Engineer: The target is a STAS domain-containing protein from Oxalobacteraceae.

Target sequence: MMKPVMITISGELTIYQVAETRALLQRALTDHDGSDQLMLDLAGVTECDGAGVQLLLAFSQAVAAGGTDLVLCYVAPFLADLLREFGLGSRFAECAPAVAA

Starting minibinder: MSELSKEALEIIEEMVKNKVSVSPAKGPPYIYVNIDILVRFSELAKKHSPEEVEEALEELAKSGNPEVAAIARGLLRNVRRARRR

In silico complex, binder last:
């Protein structure tokens, strides 16, 4: 049984974590099975800076180069505000909340 | 110039060659760079104390080359935010 592909990152996403997080994301993209979407679970992200934003943008571009759309899930208010400050408020598709809507 | 400042300058000069400018709706513009080069800076920064990294970036923020100075200021913001205390 294969679940939809969802990549999870957690903790701090700052200039000091971009190397490790990039490596994690690259491995997950390599394992990705070519579906139309790849979901990124951000619920566990507790801190982010401009370098973290740059990593998200770079990852989005890498995913798009493979013909897949990156979808951000569970973006906390602080992170949504940060993305908006960088002019990226509508740059990323977002996961639908629970289907019960 | 310190060894750290020289290494940081080399990386920042590569960022100048590969930068992408993004103008946010509010606040100062941000310079986005090739992620591989940003990772190189991250690895350099992790080998030194935050105080040493800030001092090197403060020196480069005063560079006579405005592109170097702008990138150094952006990196300094990131390092200061991560340090917070």
């Amino acid at each position: 049984m294969m679940k939809p592909v969802m990549i999870t990152i957690s903790g701090e996403l700052t200039i000091y974590q971009v190397a490790e997080t990039r490596a994690l994301l690259q491995r997950a993209l390599t394992d990705h099975d070519g579906s139309d979407q790849l979901m990124l679970d951000l619920a566990g992200v507790t801190e982010c800076d401009g370098a973290g934003v740059q990593l998200l943008l770079a990852f989005s571009q890498a995913v798009a180069a493979g013909g897949t759309d990156l979808v951000l899930c569970y973006v906390a208010p602080f992170l949504a505000d940060l993305l908006r400050e960088f002019g990226l408020g509508s740059r990323f598709a977002e996961c639908a909340p629970a289907v019960a809507a | 110039m310190s060894e750290l400042s020289k290494e940081a300058l080399e990386i920042i000069e590569e960022m100048v060659k590969n930068k992408v400018s993004v103008s946010p709706a509010k606040g100062p513009p941000y310079i986005y760079v090739n992620i591989d080069i940003l990772v190189r800076f991250s690895e350099l920064a992790k080998k030194h104390s935050p105080e040493e990294v800030e001092e090197a970036l403060e020196e480069l923020a005063k560079s006579g080359n405005p592109e170097v100075a702008a990138i150094a200021r952006g990196l300094l913001r990131n390092v200061r935010r991560a340090r917070r205390r």

All structures and binding outcomes here are predicted, and none is measured.

In the first trial, what does binder Tyr32 to Phe do?

Analyst: Predicted affinity stays about the same. Either ring on this strand rests against target Gln54, Leu57 and Phe86, so the hydroxyl appears dispensable here. The starting design remains the parent sequence.

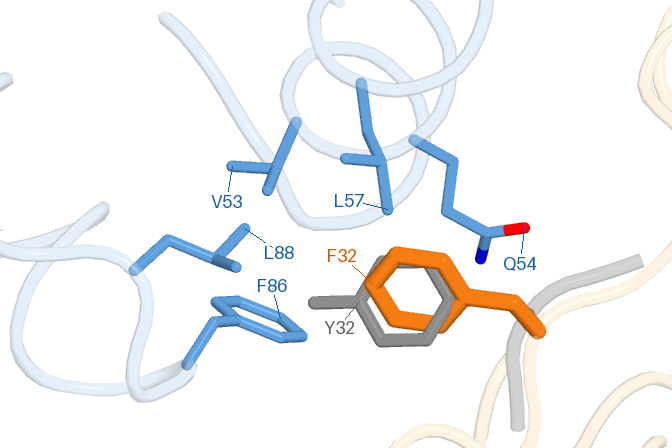
Binder Tyr32 to Phe, with the old side chain gray, the new one orange, and target residues including Gln54, Leu57 and Phe86 blue. Only one of the repeated predictions is pictured each time, with dashes for its possible hydrogen bonds; the discussion ignores those that don't recur across predictions.

Engineer: What about Ala82 to Tyr, in the binder's fourth helix?

Analyst: There is no clear predicted gain or loss. Tyrosine touches target Tyr16, as alanine already does, while binder Tyr32 loses contact with target Leu57. The larger side chain finds no new partner, and Ala82 stays.

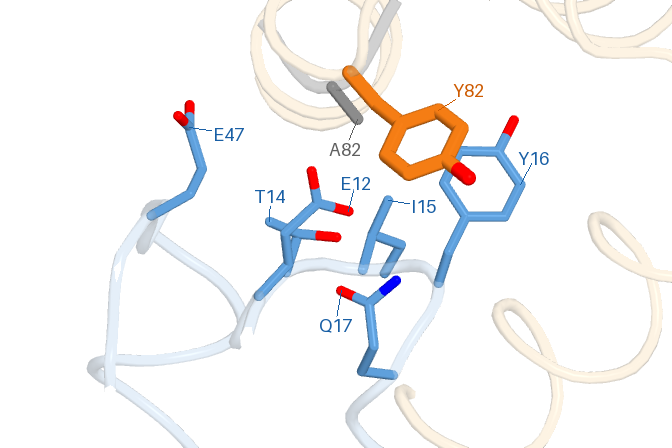
Binder Ala82 to Tyr, near target Ile15, Tyr16 and Gln17.

Engineer: And Ala45 to Pro, in the binder's second helix?

Analyst: The modelled interaction gets weaker. Proline still meets target Tyr16, but binder Ser42 loses its hydrogen bond to the backbone of target Ile15. Proline lacks the amide hydrogen that a regular helix needs, so it may distort the turn holding Ser42. The parent sequence keeps alanine.

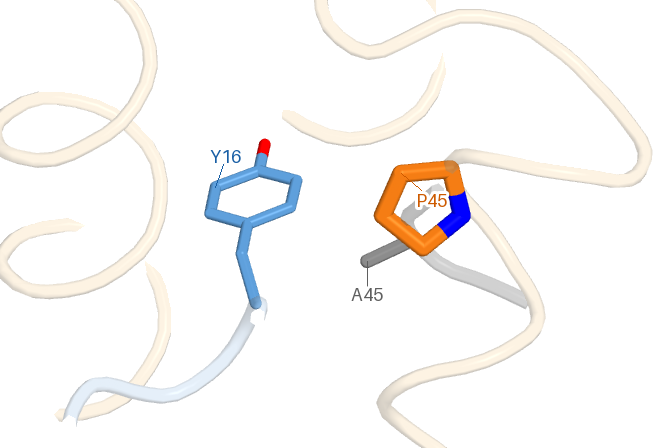
Binder Ala45 to Pro, beside target Tyr16.

Engineer: How does Ala25 to Thr fare, in a binder loop?

Analyst: Predicted affinity is essentially unchanged. Neither residue makes lasting contact with the target. Elsewhere, binder Tyr30 gains a hydrogen bond to the backbone of target Glu85 and touches target Gly87, without evident benefit. The mutation is not carried forward.

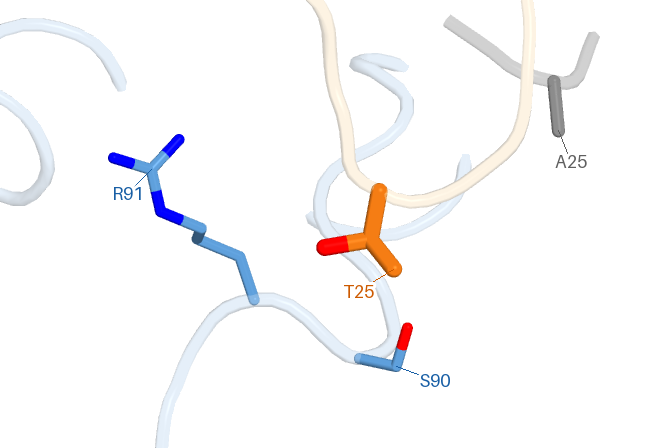
Binder Ala25 to Thr, with the old binder overlaid on the new pose, near target Ser90 and Arg91.

Engineer: What happens with binder Ala82 to Glu?

Analyst: The modelled interaction is about as strong as before. Glutamate gives up alanine's contact with target Tyr16, and binder Arg81 no longer lies against target Asp49. Those contacts seem to contribute little in this design. The parent sequence is unchanged.

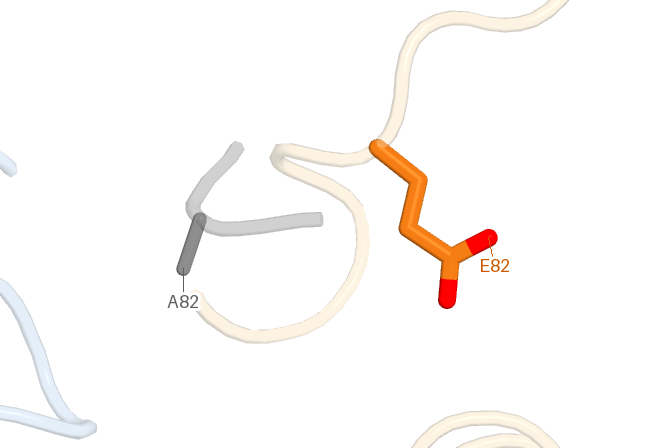
Binder Ala82 to Glu, with the old binder overlaid on the new pose and no target residue near enough to show.

Engineer: What comes of Leu38 to Ile, in the binder's second helix?

Analyst: Predicted affinity holds roughly level. Leucine reaches target Ile15, Ala51 and Gln54, whereas isoleucine, which branches closer to the backbone, reaches only Gln54. The contacts do not explain why that smaller footprint is tolerated. Leu38 stays.

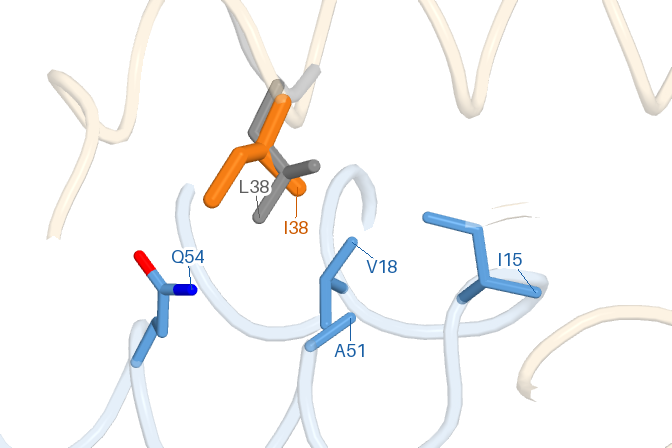
Binder Leu38 to Ile, among target Ile15, Val18, Ala51 and Gln54.

Engineer: And Phe41 to Trp, on the same binder helix?

Analyst: Predicted affinity falls. Both rings touch target Ile15, but with tryptophan, binder Ala45 loses contact with target Tyr16 and binder Asn78 with target Ile15. The bulkier ring may hold its neighbours away from this target loop. Phenylalanine is retained.

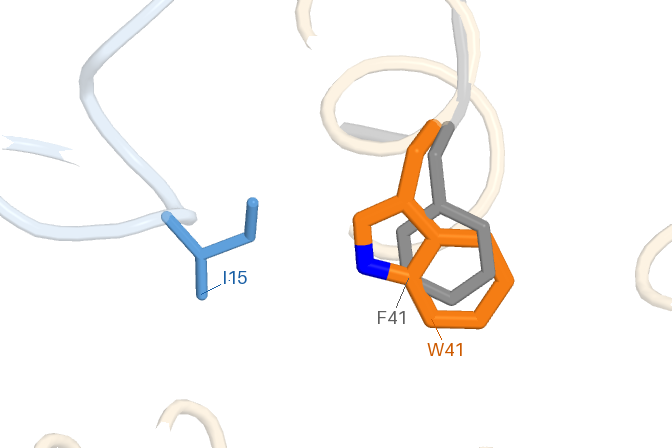
Binder Phe41 to Trp, beside target Ile15.

Engineer: What does Asn78 to Asp do, in the binder's fourth helix?

Analyst: Predicted affinity rises. Asparagine sits against target Ile15 and Asp49 and hydrogen bonds to the backbone of target Gly50. Aspartate keeps all that, settles against Gly50 and adds a hydrogen bond to the backbone of target Ala51. Binder Arg85 also gains contact with target Glu12, while binder Arg81 loses its contact with Asp49.

A carboxylate is a good acceptor for backbone amide hydrogens, which plausibly outweighs the cost of placing a negative charge near target Asp49. The Asp78 design becomes the parent sequence.

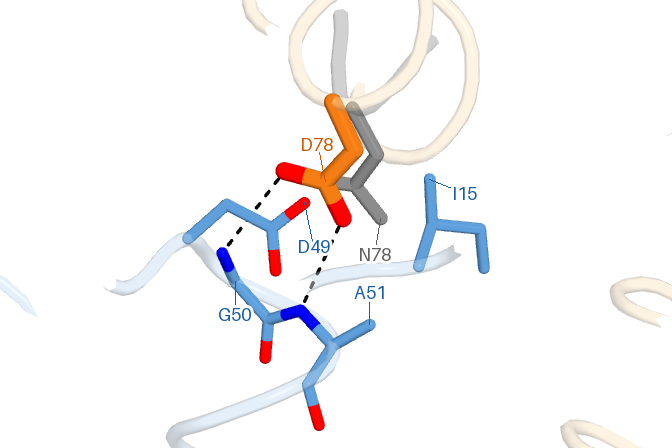
Binder Asn78 to Asp, with target Ile15, Asp49, Gly50 and Ala51.

Engineer: From there, what about binder Asp78 to Arg?

Analyst: That brings a large predicted loss. Arginine still touches target Ile15, Asp49 and Gly50, but the hydrogen bonds to the backbone of Gly50 and Ala51 disappear. So do those from binder Tyr32 and Arg81 to the backbone of target Phe86 and Cys48, respectively. Binder Ser42 no longer rests against target Ile15, though binder Glu43 now meets target Ala19.

A positive charge might seem a natural partner for Asp49, yet this spot apparently needs a compact hydrogen bond acceptor, and arginine is a long donor. Asp78 stays.

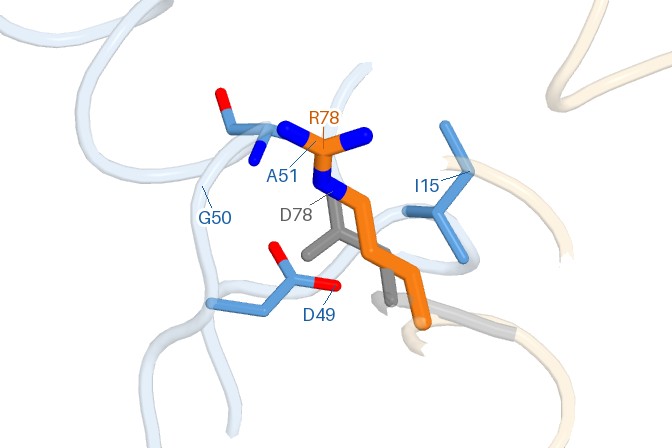
Binder Asp78 to Arg, with target Ile15, Asp49, Gly50 and Ala51.

Engineer: How does Arg85 to Tyr fare, at the binder's C terminus?

Analyst: It makes little difference to predicted affinity. Arginine lies against target Glu12 and forms a salt bridge with it, while tyrosine has no stable partner. A salt bridge from a chain end may be too mobile and exposed to be worth much. The parent sequence keeps Arg85.

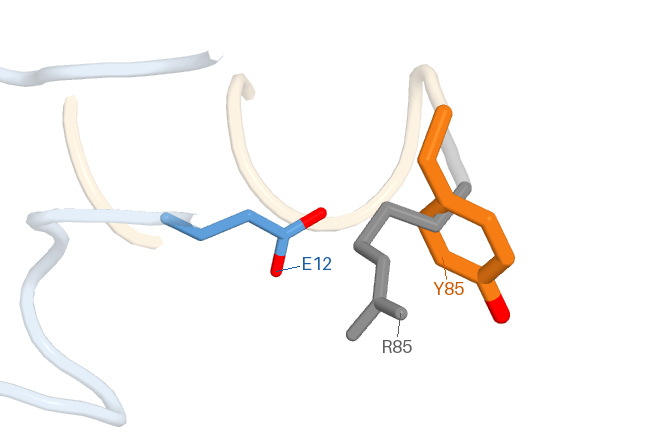
Binder Arg85 to Tyr, near target Glu12.

Engineer: And Lys46 to Tyr, in the binder's second helix?

Analyst: Predicted affinity decreases. Lysine lies along target Tyr16 and hydrogen bonds to its backbone. Tyrosine preserves the contact but loses the bond, suggesting that lysine's flexible chain places a donor where the rigid ring cannot. Lys46 is retained.

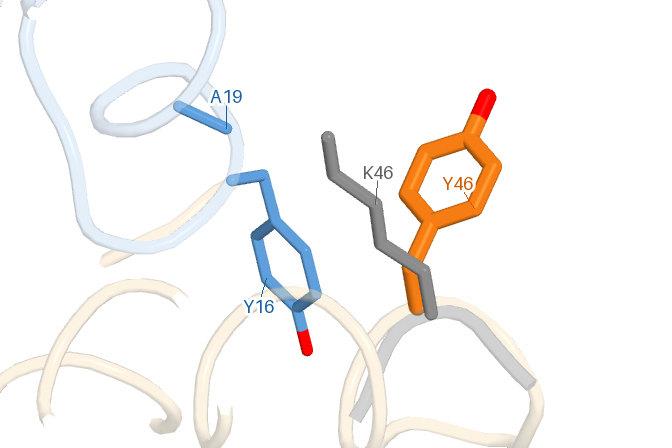
Binder Lys46 to Tyr, beside target Tyr16 and Ala19.

Engineer: What happens with Ile31 to Pro, on the binder's second strand?

Analyst: The modelled interaction is much the same. Both residues only graze target Gln54, so this side chain seems to matter little to the interface. Proline often disrupts strands, but appears tolerated here. The parent sequence keeps isoleucine.

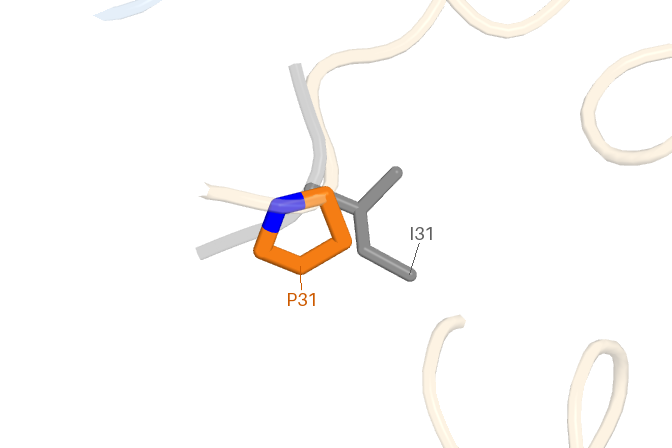
Binder Ile31 to Pro, with no target residue near enough to show.

Engineer: What does binder Asp78 to Glu do?

Analyst: The modelled interaction gets weaker. Glutamate has the same charge and target partners as aspartate, including the hydrogen bonds to the backbone of Gly50 and Ala51. Elsewhere, however, binder Tyr32 and Arg81 lose their bonds to the backbone of target Phe86 and Cys48. Binder Ser42 also stops resting against target Ile15, while binder Glu43 gains contact with target Ala19.

Making room for the extra methylene may shift the binder at the expense of other contacts. Asp78 stays.

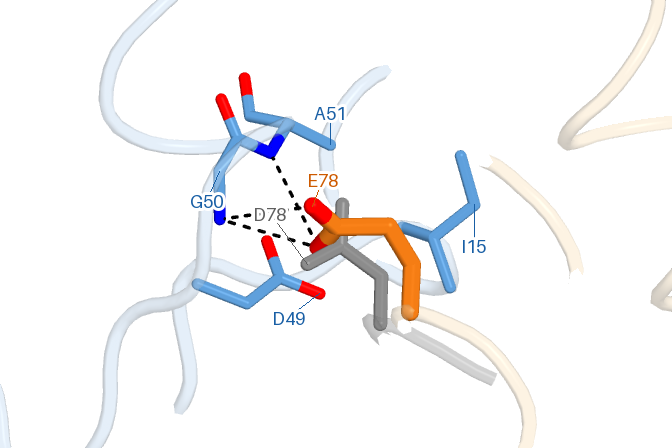
Binder Asp78 to Glu, with target Ile15, Asp49, Gly50 and Ala51.

Engineer: What about Tyr32 to Arg, on the binder's second strand?

Analyst: The modelled interaction gets stronger. In the parent sequence, tyrosine touches target Gln54, Leu57 and Phe86 and hydrogen bonds to the Phe86 backbone. Arginine keeps only Leu57, but its neighbours rearrange. Binder Pro28 meets target Gly87, and binder Tyr30 trades target Phe86 for Leu57 and Leu88. Farther away, binder Arg85 no longer lies against target Glu12.

The predicted gain may come from Tyr30 settling onto those leucines once position 32 has no ring, which would also fit the earlier neutral result with phenylalanine. Arg32 joins Asp78 in the parent sequence.

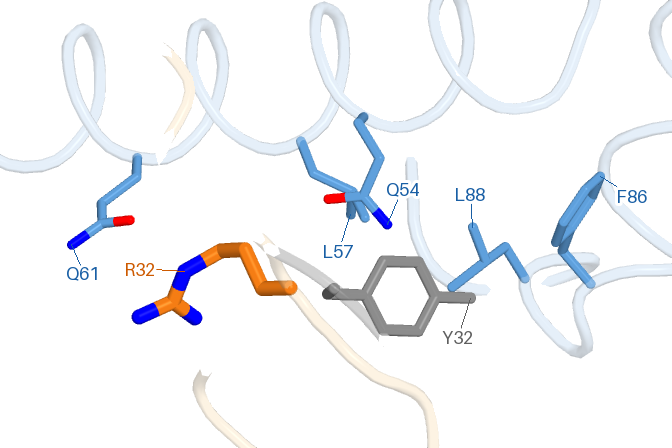
Binder Tyr32 to Arg, among target Gln54, Leu57, Gln61, Phe86 and Leu88.

Engineer: With Arg32 in place, how does binder Asp78 to Glu fare?

Analyst: Predicted affinity falls here too. Glutamate keeps the hydrogen bonds to the backbone of target Gly50 and Ala51 but no longer fits closely against Gly50, and binder Arg77 loses its salt bridge to target Glu85. A predicted loss in both backgrounds suggests that length matters even when the charge is the same. Aspartate is retained.

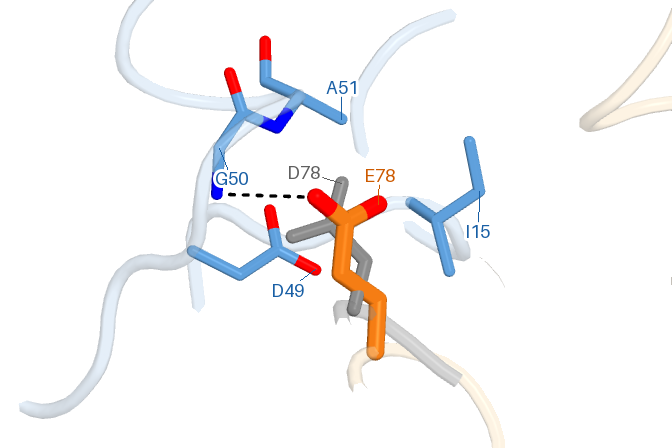
Binder Asp78 to Glu, beside target Ile15, Asp49, Gly50 and Ala51.

Engineer: And Ile35 to Asp, in the binder's second helix?

Analyst: Predicted affinity decreases sharply. Isoleucine nestles among target Arg22, Leu55 and Ala58. Aspartate still touches Arg22 and Ala58 and forms a salt bridge with the arginine, but loses Leu55. Binder Leu38 and Val39 gain contact with target Val18, while binder Pro28 leaves target Gly87 and binder Arg81 loses its salt bridge to target Glu47.

Stripping water from a carboxylate in this largely nonpolar patch probably costs more than the new salt bridge returns. Ile35 stays.

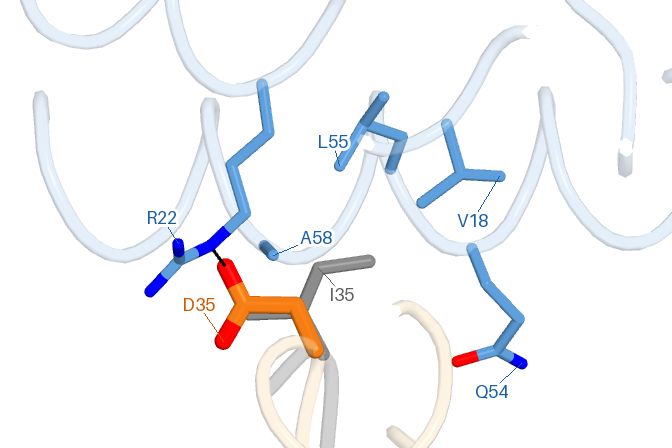
Binder Ile35 to Asp, among target Val18, Arg22, Gln54, Leu55 and Ala58.

Engineer: What comes of binder Ile35 to Leu?

Analyst: It gives a predicted loss, though a smaller one than aspartate. Leucine touches target Arg22, Leu55 and Ala58 just as isoleucine does. Binder Val39 gains contact with target Val18, and binder Arg77 loses its salt bridge to target Glu85. The local contacts do not explain the loss, but the two trials together suggest that shape matters as well as hydrophobicity. The parent sequence keeps isoleucine.

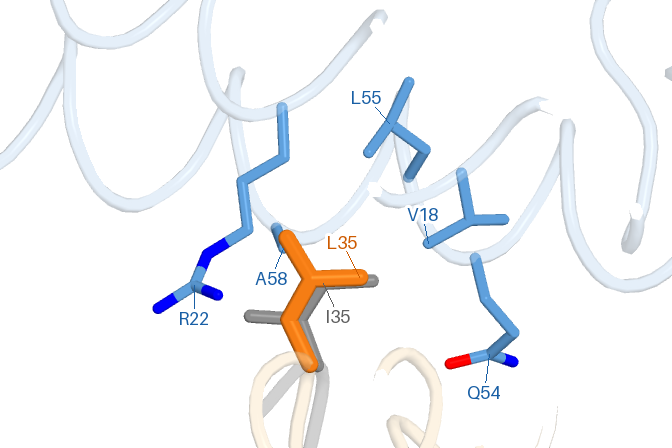
Binder Ile35 to Leu, among target Val18, Arg22, Gln54, Leu55 and Ala58.

Engineer: What does Leu75 to Phe do, in the binder's fourth helix?

Analyst: Predicted affinity hardly moves. Leucine only brushes target Ile15, and phenylalanine makes fuller contact. However, binder Leu38 and Ser42 stop resting against Ile15, and binder Ala45 loses target Tyr16. The ring seems to exchange existing contacts for its own, and it is not carried forward.

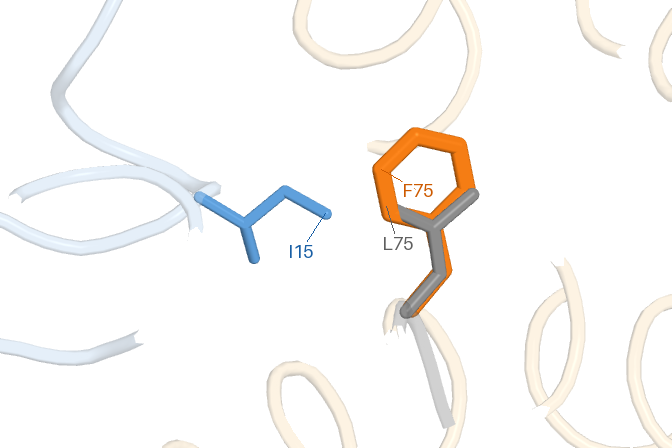
Binder Leu75 to Phe, beside target Ile15.

Engineer: Which design comes out best overall?

Analyst: The one carrying Asn78 to Asp and Tyr32 to Arg. Its modelled interaction is far stronger than that of the starting design, and its interface is predicted with confidence.

Final sequence: MSELSKEALEIIEEMVKNKVSVSPAKGPPYIRVNIDILVRFSELAKKHSPEEVEEALEELAKSGNPEVAAIARGLLRDVRRARRR

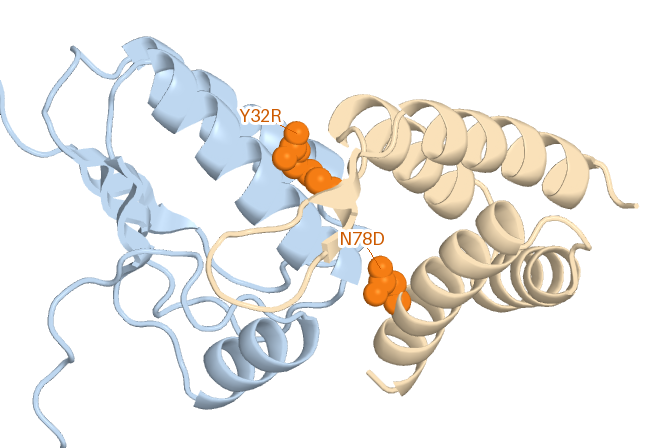
The whole final complex, with the target pale blue, the binder pale orange, and the side chains from Tyr32 to Arg and Asn78 to Asp as orange spheres.

Engineer: What does this target want from a binder?

Analyst: The predictions favor a short hydrogen bond acceptor at binder position 78, facing the backbone of target Gly50 and Ala51. Aspartate does best among the residues tried, despite nearby target Asp49. At binder position 35 they favor a nonpolar side chain, specifically isoleucine, against target Arg22, Leu55 and Ala58.

Around target Ile15 and Tyr16, they favor keeping binder Phe41, Ala45 and Lys46, with Ser42 and Lys46 hydrogen bonding to the target backbone. On the binder's strand they favor Arg32 over an aromatic ring, with Tyr30 lying on target Leu57 and Leu88. The final model also retains backbone hydrogen bonds from binder Ile31 and Val33 to target Gln54, and a salt bridge from binder Asp36 to target Arg22, though no trial isolates their value.

Binder positions 25, 31, 38, 75, 82 and 85 tolerate the mutations tried without a predicted gain. The predictions argue against a longer or positive side chain at 78, aspartate or even leucine at 35, tryptophan at 41, proline at 45 and tyrosine at 46.